The target was a Rhizoctonia solani protein annotated as proto-oncogene tyrosine-protein kinase ROS, and the sequence used may be just one domain of it.

Target sequence: MDQSIRWAAPELLEGREAPTDKGDIYSLGMTILEVLTGSQPYAGIDALTALENIISGKLPERPEKYLPSGSKPADLLWSLLNDCWAYDPQQRPAAAKVQDKLGSLVAKFTQEFSAGV

The starting design was a 64-residue, three-helix minibinder: MSERYEKAVERAKELARRMGANPDNRRLFEALAEFVGAYMEYFEGDIDEEEFRRRAEEFVRRLQ

In silico complex, binder last:
Amino acid sequence: MDQSIRWAAPELLEGREAPTDKGDIYSLGMTILEVLTGSQPYAGIDALTALENIISGKLPERPEKYLPSGSKPADLLWSLLNDCWAYDPQQRPAAAKVQDKLGSLVAKFTQEFSAGV
Amino acid sequence: MSERYEKAVERAKELARRMGANPDNRRLFEALAEFVGAYMEYFEGDIDEEEFRRRAEEFVRRLQ
């Protein structure tokens, strides 16, 4: 029932749509956020408030510790997450687009690490 | 391997099973979770740059 609420797209939680690939993309973004932060989405916020944030389109805060503003690779990853969280499912990237962006992100993170000498 | 990395992979696999995603989406979910997990292991100092680069390139290769 509510174990996956924080990862679920708003149209799924409101019962407006059955599960779709676009809802999966939203959940993927939340999974990435969980890996980055080590915490569930909306950490420190109670379940009812987290549900209200999702349904109203209020997104999680950017984890500046792990994705510092001004770092190009971090900005790109955060932008990808925001794309995954588009309120309108039709505005979310398809899986193939996410795959292309992952390749670009890997190249930029690898370049950033090499340049950091 | 760090506990965070293993937890991320397990969460991605559980998400894929729960969503009933087609095999291509499942592979993408798992690879992306593994990539970000490896990034965090590197960020936390658990693996060095060479190991992170090796894992990252492998994750991308598996999706092609």

The site was mostly helical, with a hydrophobic stretch formed by target L28, I32, V35, L36, L102, V106 and F109. Around it lay the target's acidic D21, D24 and E34, the aromatic W7 and F113, and a loop bearing Y66. All structures and binding effects here were model predictions, and experiments might show something different.

Each trial mutated the parent sequence, meaning the best design up to that point. Mutations always refer to the binder.

## Trial 1: F43N and F52M

Binder F43, in helix 2, lay against target Y66, while F52 in helix 3 had no consistent target contact. With both replaced, predicted binding was weaker, and the variant could not be placed reliably. A small, polar asparagine may have covered Y66 poorly, or methionine may have disturbed the binder's own packing.

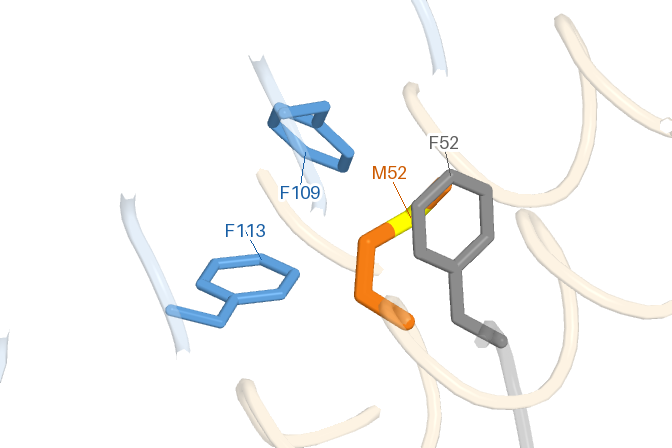
F52M near target F109 and F113, with the old side chain gray, the new one orange and target residues blue. In every panel, a dashed line is a polar contact in that particular model; some don't hold up in repeat predictions, and the text doesn't count them.

## Trial 2: L28F

The binder's L28, in helix 2, nestled against target A95, V98 and Q99. Phenylalanine there made a poorer predicted binder, with no dependable binding mode. The side chain was still hydrophobic, so the rigid ring was probably too large or the wrong shape.

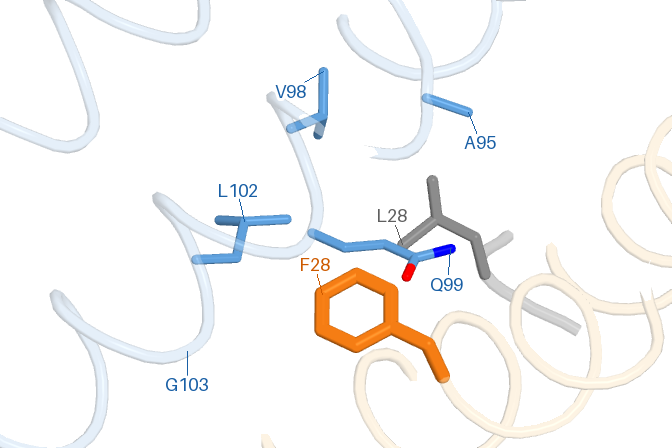
L28F beside target A95, V98, Q99 and L102.

## Trial 3: R4E and F29D

Binder R4, near the N-terminus, only grazed target V35 to G38 and Y66, whereas F29 in helix 2 rested on target D24 and L28. Predicted binding weakened and the placement became uncertain. Aspartate would put a negative charge near target D24 and remove hydrophobic cover, a plausible cause, though R4E may have contributed.

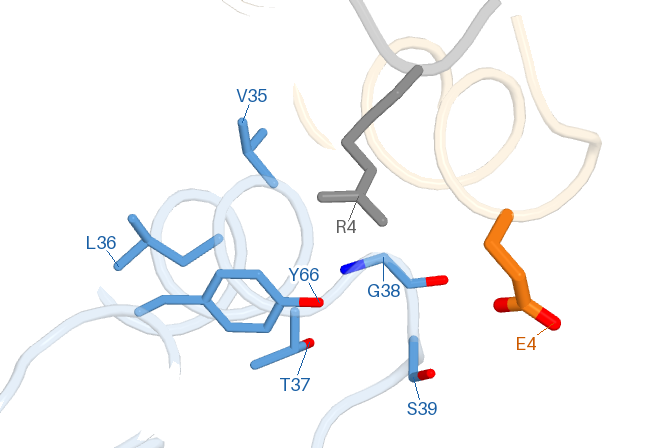
R4E, laid onto the earlier design's pose, near target V35 to S39 and Y66.

## Trial 4: L28S and L63N

Binder L28 touched target A95, V98 and Q99, and L63 in helix 3 met Q99 through both packing and a backbone hydrogen bond. The double mutant was a poorer predicted binder and had no trustworthy docked structure. Smaller, polar side chains likely left this patch underfilled, but the two effects could not be separated.

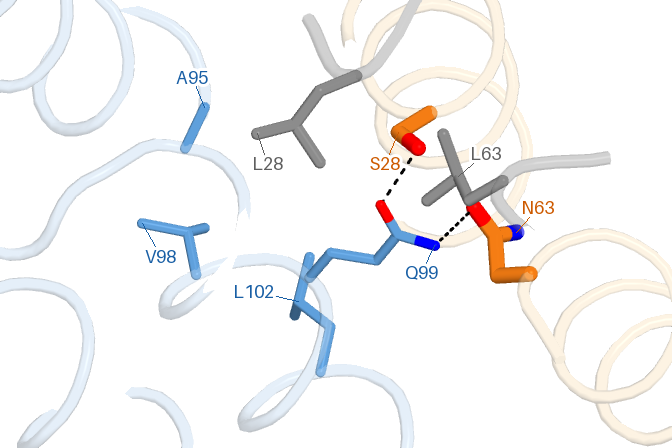
L28S and L63N with target A95, V98, Q99 and L102.

## Trial 5: M40W

Binder M40, in helix 2, sat against target L36 and Y66. Tryptophan gave weaker predicted binding, and no convincing complex formed. A flexible methionine can bend to fit between neighbors, where a broad indole ring probably could not.

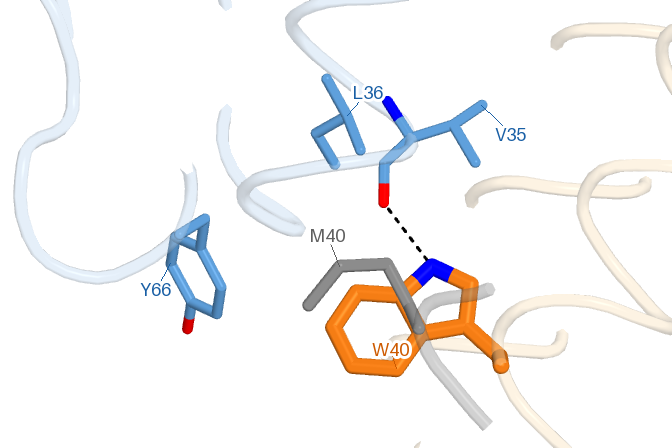
M40W next to target V35, L36 and Y66.

## Trial 6: M19R and A56T

Binder M19, in the loop after helix 1, leaned on target D24, and A56 in helix 3 touched target V106. Predicted binding was essentially unchanged, so the parent sequence stayed. R19 formed a salt bridge with D24 and T56 kept the V106 contact. Exposed salt bridges often gain little, because both charges give up favorable contact with water.

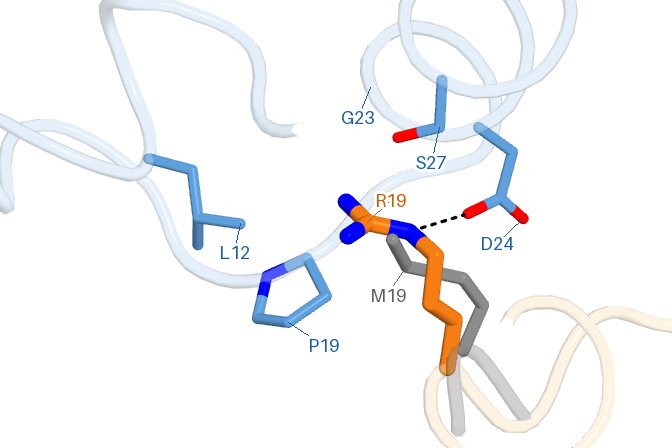
M19R near target P19, D24 and S27.

## Trial 7: L15R and E44D

Binder L15, in helix 1, contacted target T31, while E44 in helix 2 had no lasting partner on the target. Predicted binding was much stronger, and this variant became the parent sequence.

R15 lay against target W7 and formed a salt bridge with target E34, while D44 packed and hydrogen-bonded with target Y66. Arginine suits such a spot because its flat, charged tip can rest on an aromatic ring and pair with a carboxylate. The shorter aspartate may have positioned its own carboxylate better for Y66. Either mutation, or both, could have driven the gain.

The surroundings shifted too. Binder Y5 gained a hydrogen bond to target Y66, the A21 backbone gained one to target D24, and M19 reached target S27. Binder A8, R11 and N25 gave up contacts with target V35, E34 and D21, respectively.

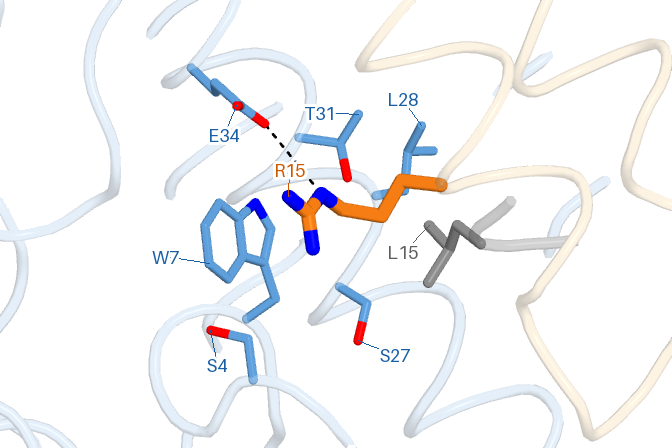
L15R among target W7, T31 and E34.

## Trial 8: F29Y

Binder F29 now covered target D24, I25 and L28. Adding a hydroxyl to its ring weakened predicted binding. Of those partners, Y29 kept only L28, and farther away binder Y5 and Y39 lost contacts with target Y66. In this parent sequence, the hydroxyl may have nudged the binder out of position.

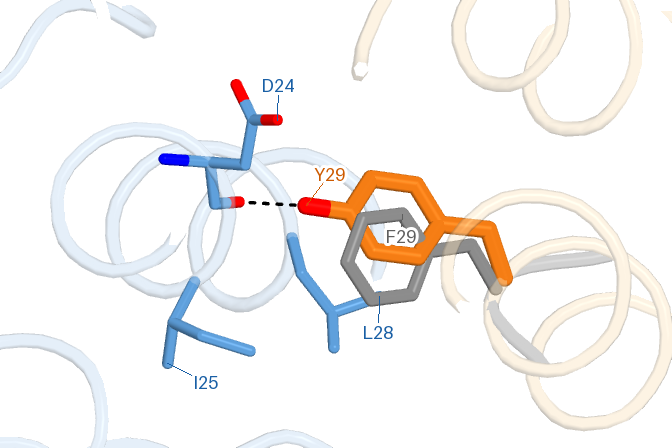
F29Y with target D24, I25 and L28.

## Trial 9: A8E and F43M

Binder A8, in helix 1, just brushed target V35, and F43 lay along target K65, Y66 and P68. The result was a better predicted binder, and both mutations were carried forward. E8 still hardly reached V35, while M43 retained Y66 and P68. These contacts did not explain the gain, although methionine may have fitted the loop more easily, and glutamate may have helped the binder's solubility.

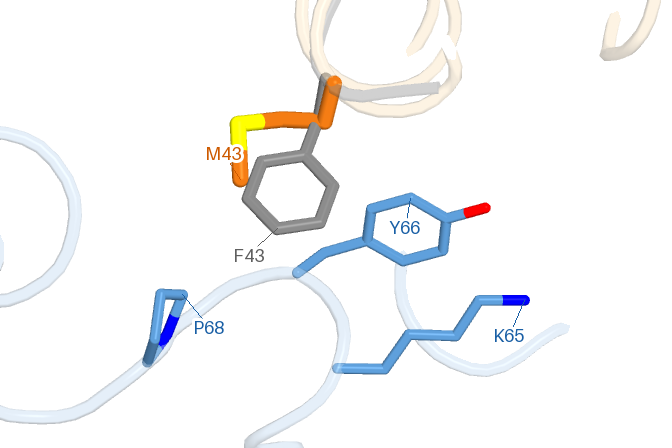
F43M against target K65, Y66 and P68.

## Trial 10: Y39V and V60Q

Binder Y39, in helix 2, hydrogen-bonded to the backbone of target Y66 and packed among target Y66, L67 and F109. V60 in helix 3 touched target V106. Predicted binding was far weaker after the two substitutions. V39 made no persistent contact, Q60 merely skimmed target G103, and binder Y5 lost its bond to Y66. Valine was probably too short to replace tyrosine, and glutamine too polar for V106.

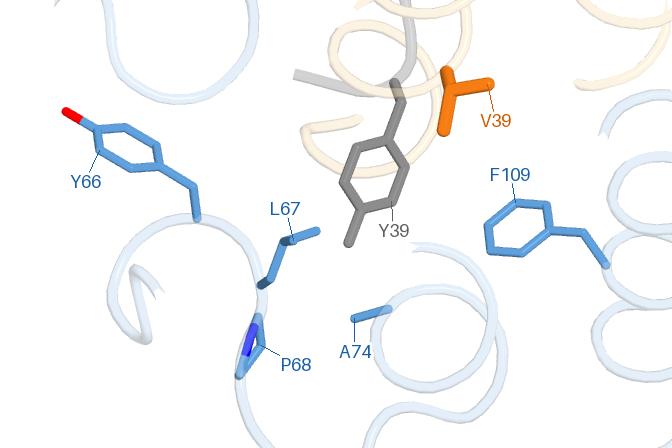
Y39V near target Y66, L67, P68 and F109.

## Trial 11: A33M

Binder A33, in helix 2, was only just within reach of target I32. Methionine made about as good a predicted binder, and it was not kept. M33 did reach target L28, T31 and I32, but the cost of immobilizing a long side chain may have canceled the added packing.

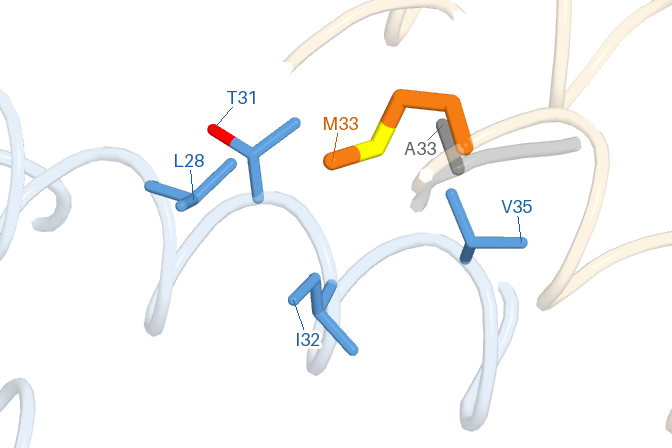
A33M facing target L28, T31, I32 and V35.

## Trial 12: Y39F and D44Q

Binder Y39 and D44 both packed on target Y66 and hydrogen-bonded to it, with Y39 also touching target L67 and F109. Changing them produced a poorer predicted binder. F39 shifted toward target L67, P73 and L77, Q44 scarcely met Y66, and binder Y5 lost its bond there as well. The hydrogen bonds around Y66 seemed to matter, since hydrophobic packing nearby did not compensate.

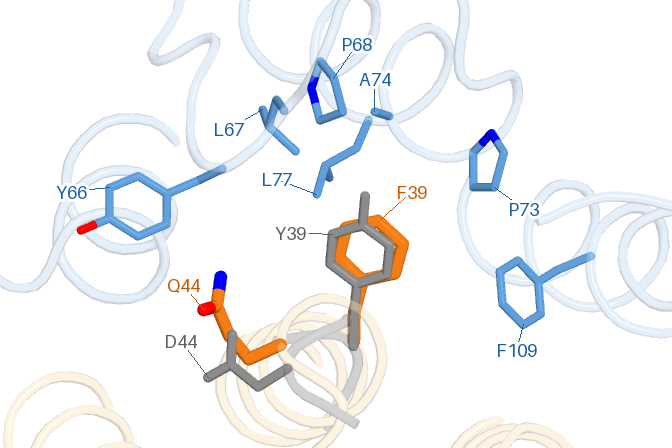
Y39F and D44Q around target Y66, L67, P73, L77 and F109.

## Trial 13: R15Y and V36Q

Binder R15 touched target W7 and T31 and paired with E34, while V36, midway along helix 2, sat among target I32, V35 and L36. Predicted binding became much weaker, leaving no credible bound arrangement. Tyrosine could not supply the salt bridge, and glutamine would put an amide into a greasy patch, so either could have been costly.

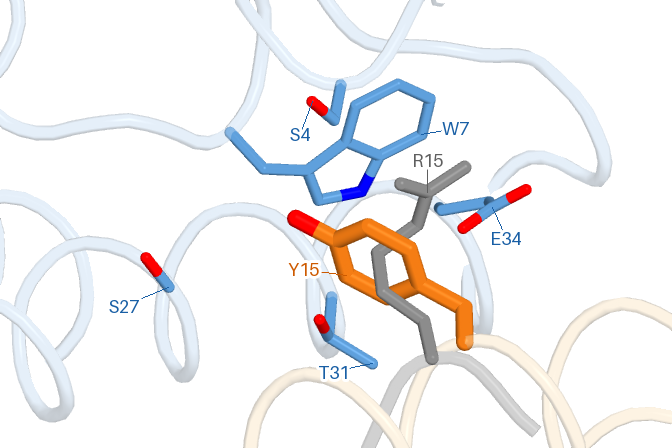
R15Y beside target W7, T31 and E34.

## Trial 14: F29Y and Y39V

Binder F29 rested on target D24, I25 and L28, and Y39 spanned target Y66, L67 and F109. This pair gave a far poorer predicted binder whose position was unresolved. Both trials containing Y39V had fared very badly, pointing to the lost tyrosine, though that mutation was never tested alone.

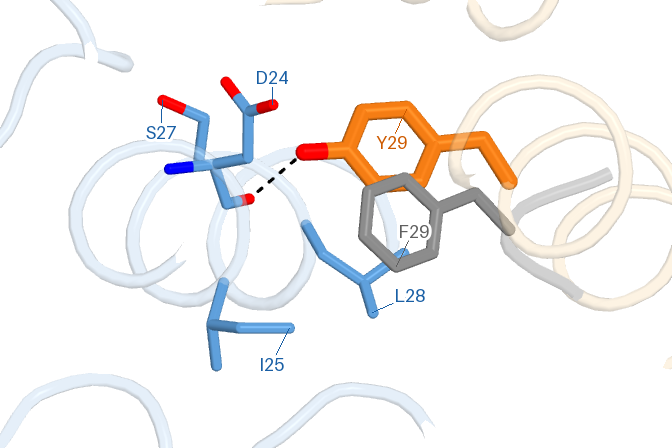
F29Y near target D24, I25, S27 and L28.

## Trial 15: R4K

Binder R4 had no regular contact with the target at this stage. With lysine, predicted binding was stronger, and the variant became the parent sequence. K4 did not engage the target either, although distant binder F52 gained contact with target F113. Any effect was presumably indirect, and the contacts did not reveal a mechanism.

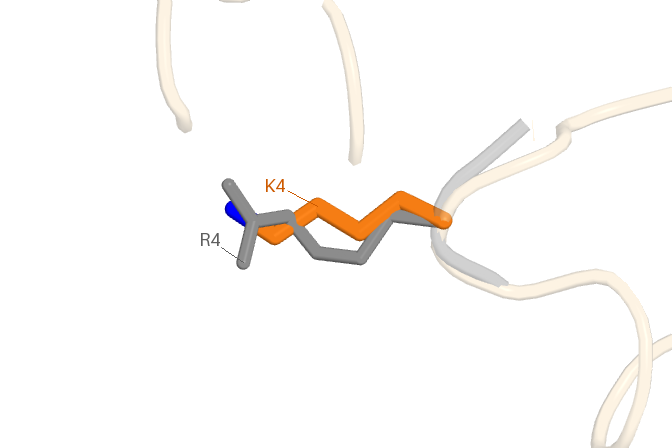
R4K, with no target residue close enough to be drawn.

## Trial 16: R15N and Q64Y

Binder R15 engaged target W7, T31 and E34, while the C-terminal Q64 only glanced off target Q99. The variant showed weaker predicted binding. Y64 settled onto Q99, but N15 made only faint contact with arginine's former partners. Asparagine is short and neutral, and the lost reach and salt bridge probably outweighed the new terminal contact.

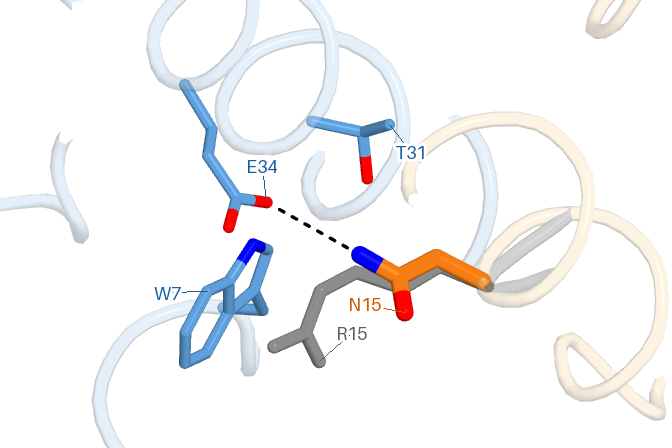
R15N with target W7, T31 and E34.

## Trial 17: F35T and D44R

Binder F35, in helix 2, lay across target L102, L105, V106 and F109, and D44 hydrogen-bonded to target Y66. Replacing both made a much poorer predicted binder. T35 reached only L102, R44 had no stable partner, and binder Y5 and Y39 lost contacts with Y66. The likely cause was an underfilled hydrophobic patch together with a looser hold on the loop.

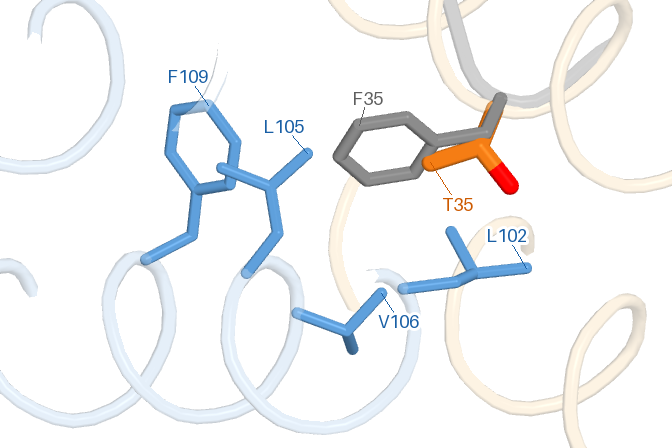
F35T facing target L102, L105, V106 and F109.

## Trial 18: F29Y

In this parent sequence, binder F29 touched target I25 and L28. Predicted binding stayed about level with tyrosine, which was not adopted. Y29 preserved both contacts, while binder M19 gained target L28 and F52 lost target F113. The contrast with trial 8 suggested that tolerance for the hydroxyl depended on the rest of the binder, or that the earlier penalty was not robust.

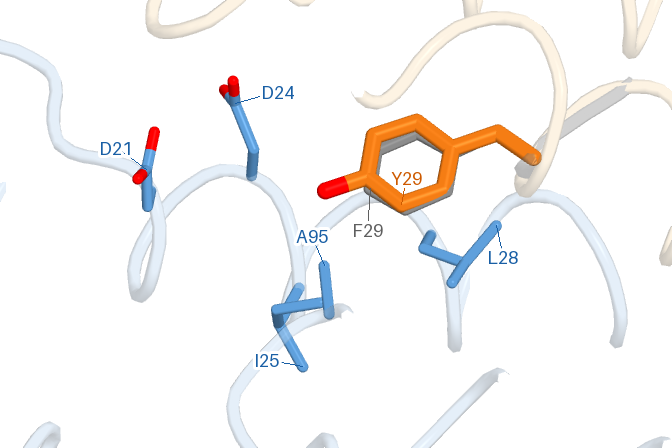
F29Y among target D21, D24, I25, L28 and A95.

## The final design

The best design came from trial 15 and carried R4K, A8E, L15R, F43M and E44D. Its predicted binding was much stronger than the starting design's, and its interface was modelled with confidence.

Final sequence: MSEKYEKEVERAKERARRMGANPDNRRLFEALAEFVGAYMEYMDGDIDEEEFRRRAEEFVRRLQ

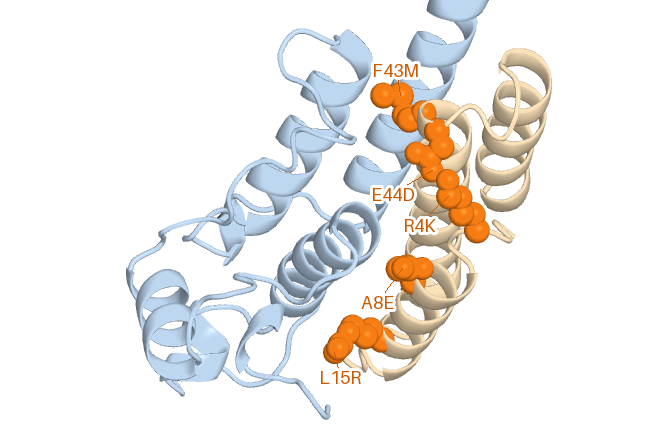
The whole final complex, with the target pale blue, the binder pale orange and side chains that differ from the start as orange spheres.

## What this target wants

The predictions favored a hydrophobic face on binder helix 2, sized to fit. That meant leucine at 28 against target A95, V98 and Q99, an aromatic at 29, and phenylalanine at 35 over target L102 to F109. Binder L32, V36 and M40 covered the target's L28 to L36 stretch, and helix 3 added nonpolar contacts through F52, V60 and L63.

At the edges, they favored arginine at binder position 15 for target W7 and E34. Around target Y66, they favored tyrosine at 39 and aspartate at 44 as hydrogen-bonding partners, supported by binder Y5, with methionine at 43. Many of these preferences came from paired mutations, so individual contributions remained uncertain.

The predictions argued against bulky rings at binder positions 28 and 40, small or polar replacements on the hydrophobic face, and removing R15 or the bonds to target Y66. Extra contacts alone, as made by binder R19 or M33, brought no predicted gain.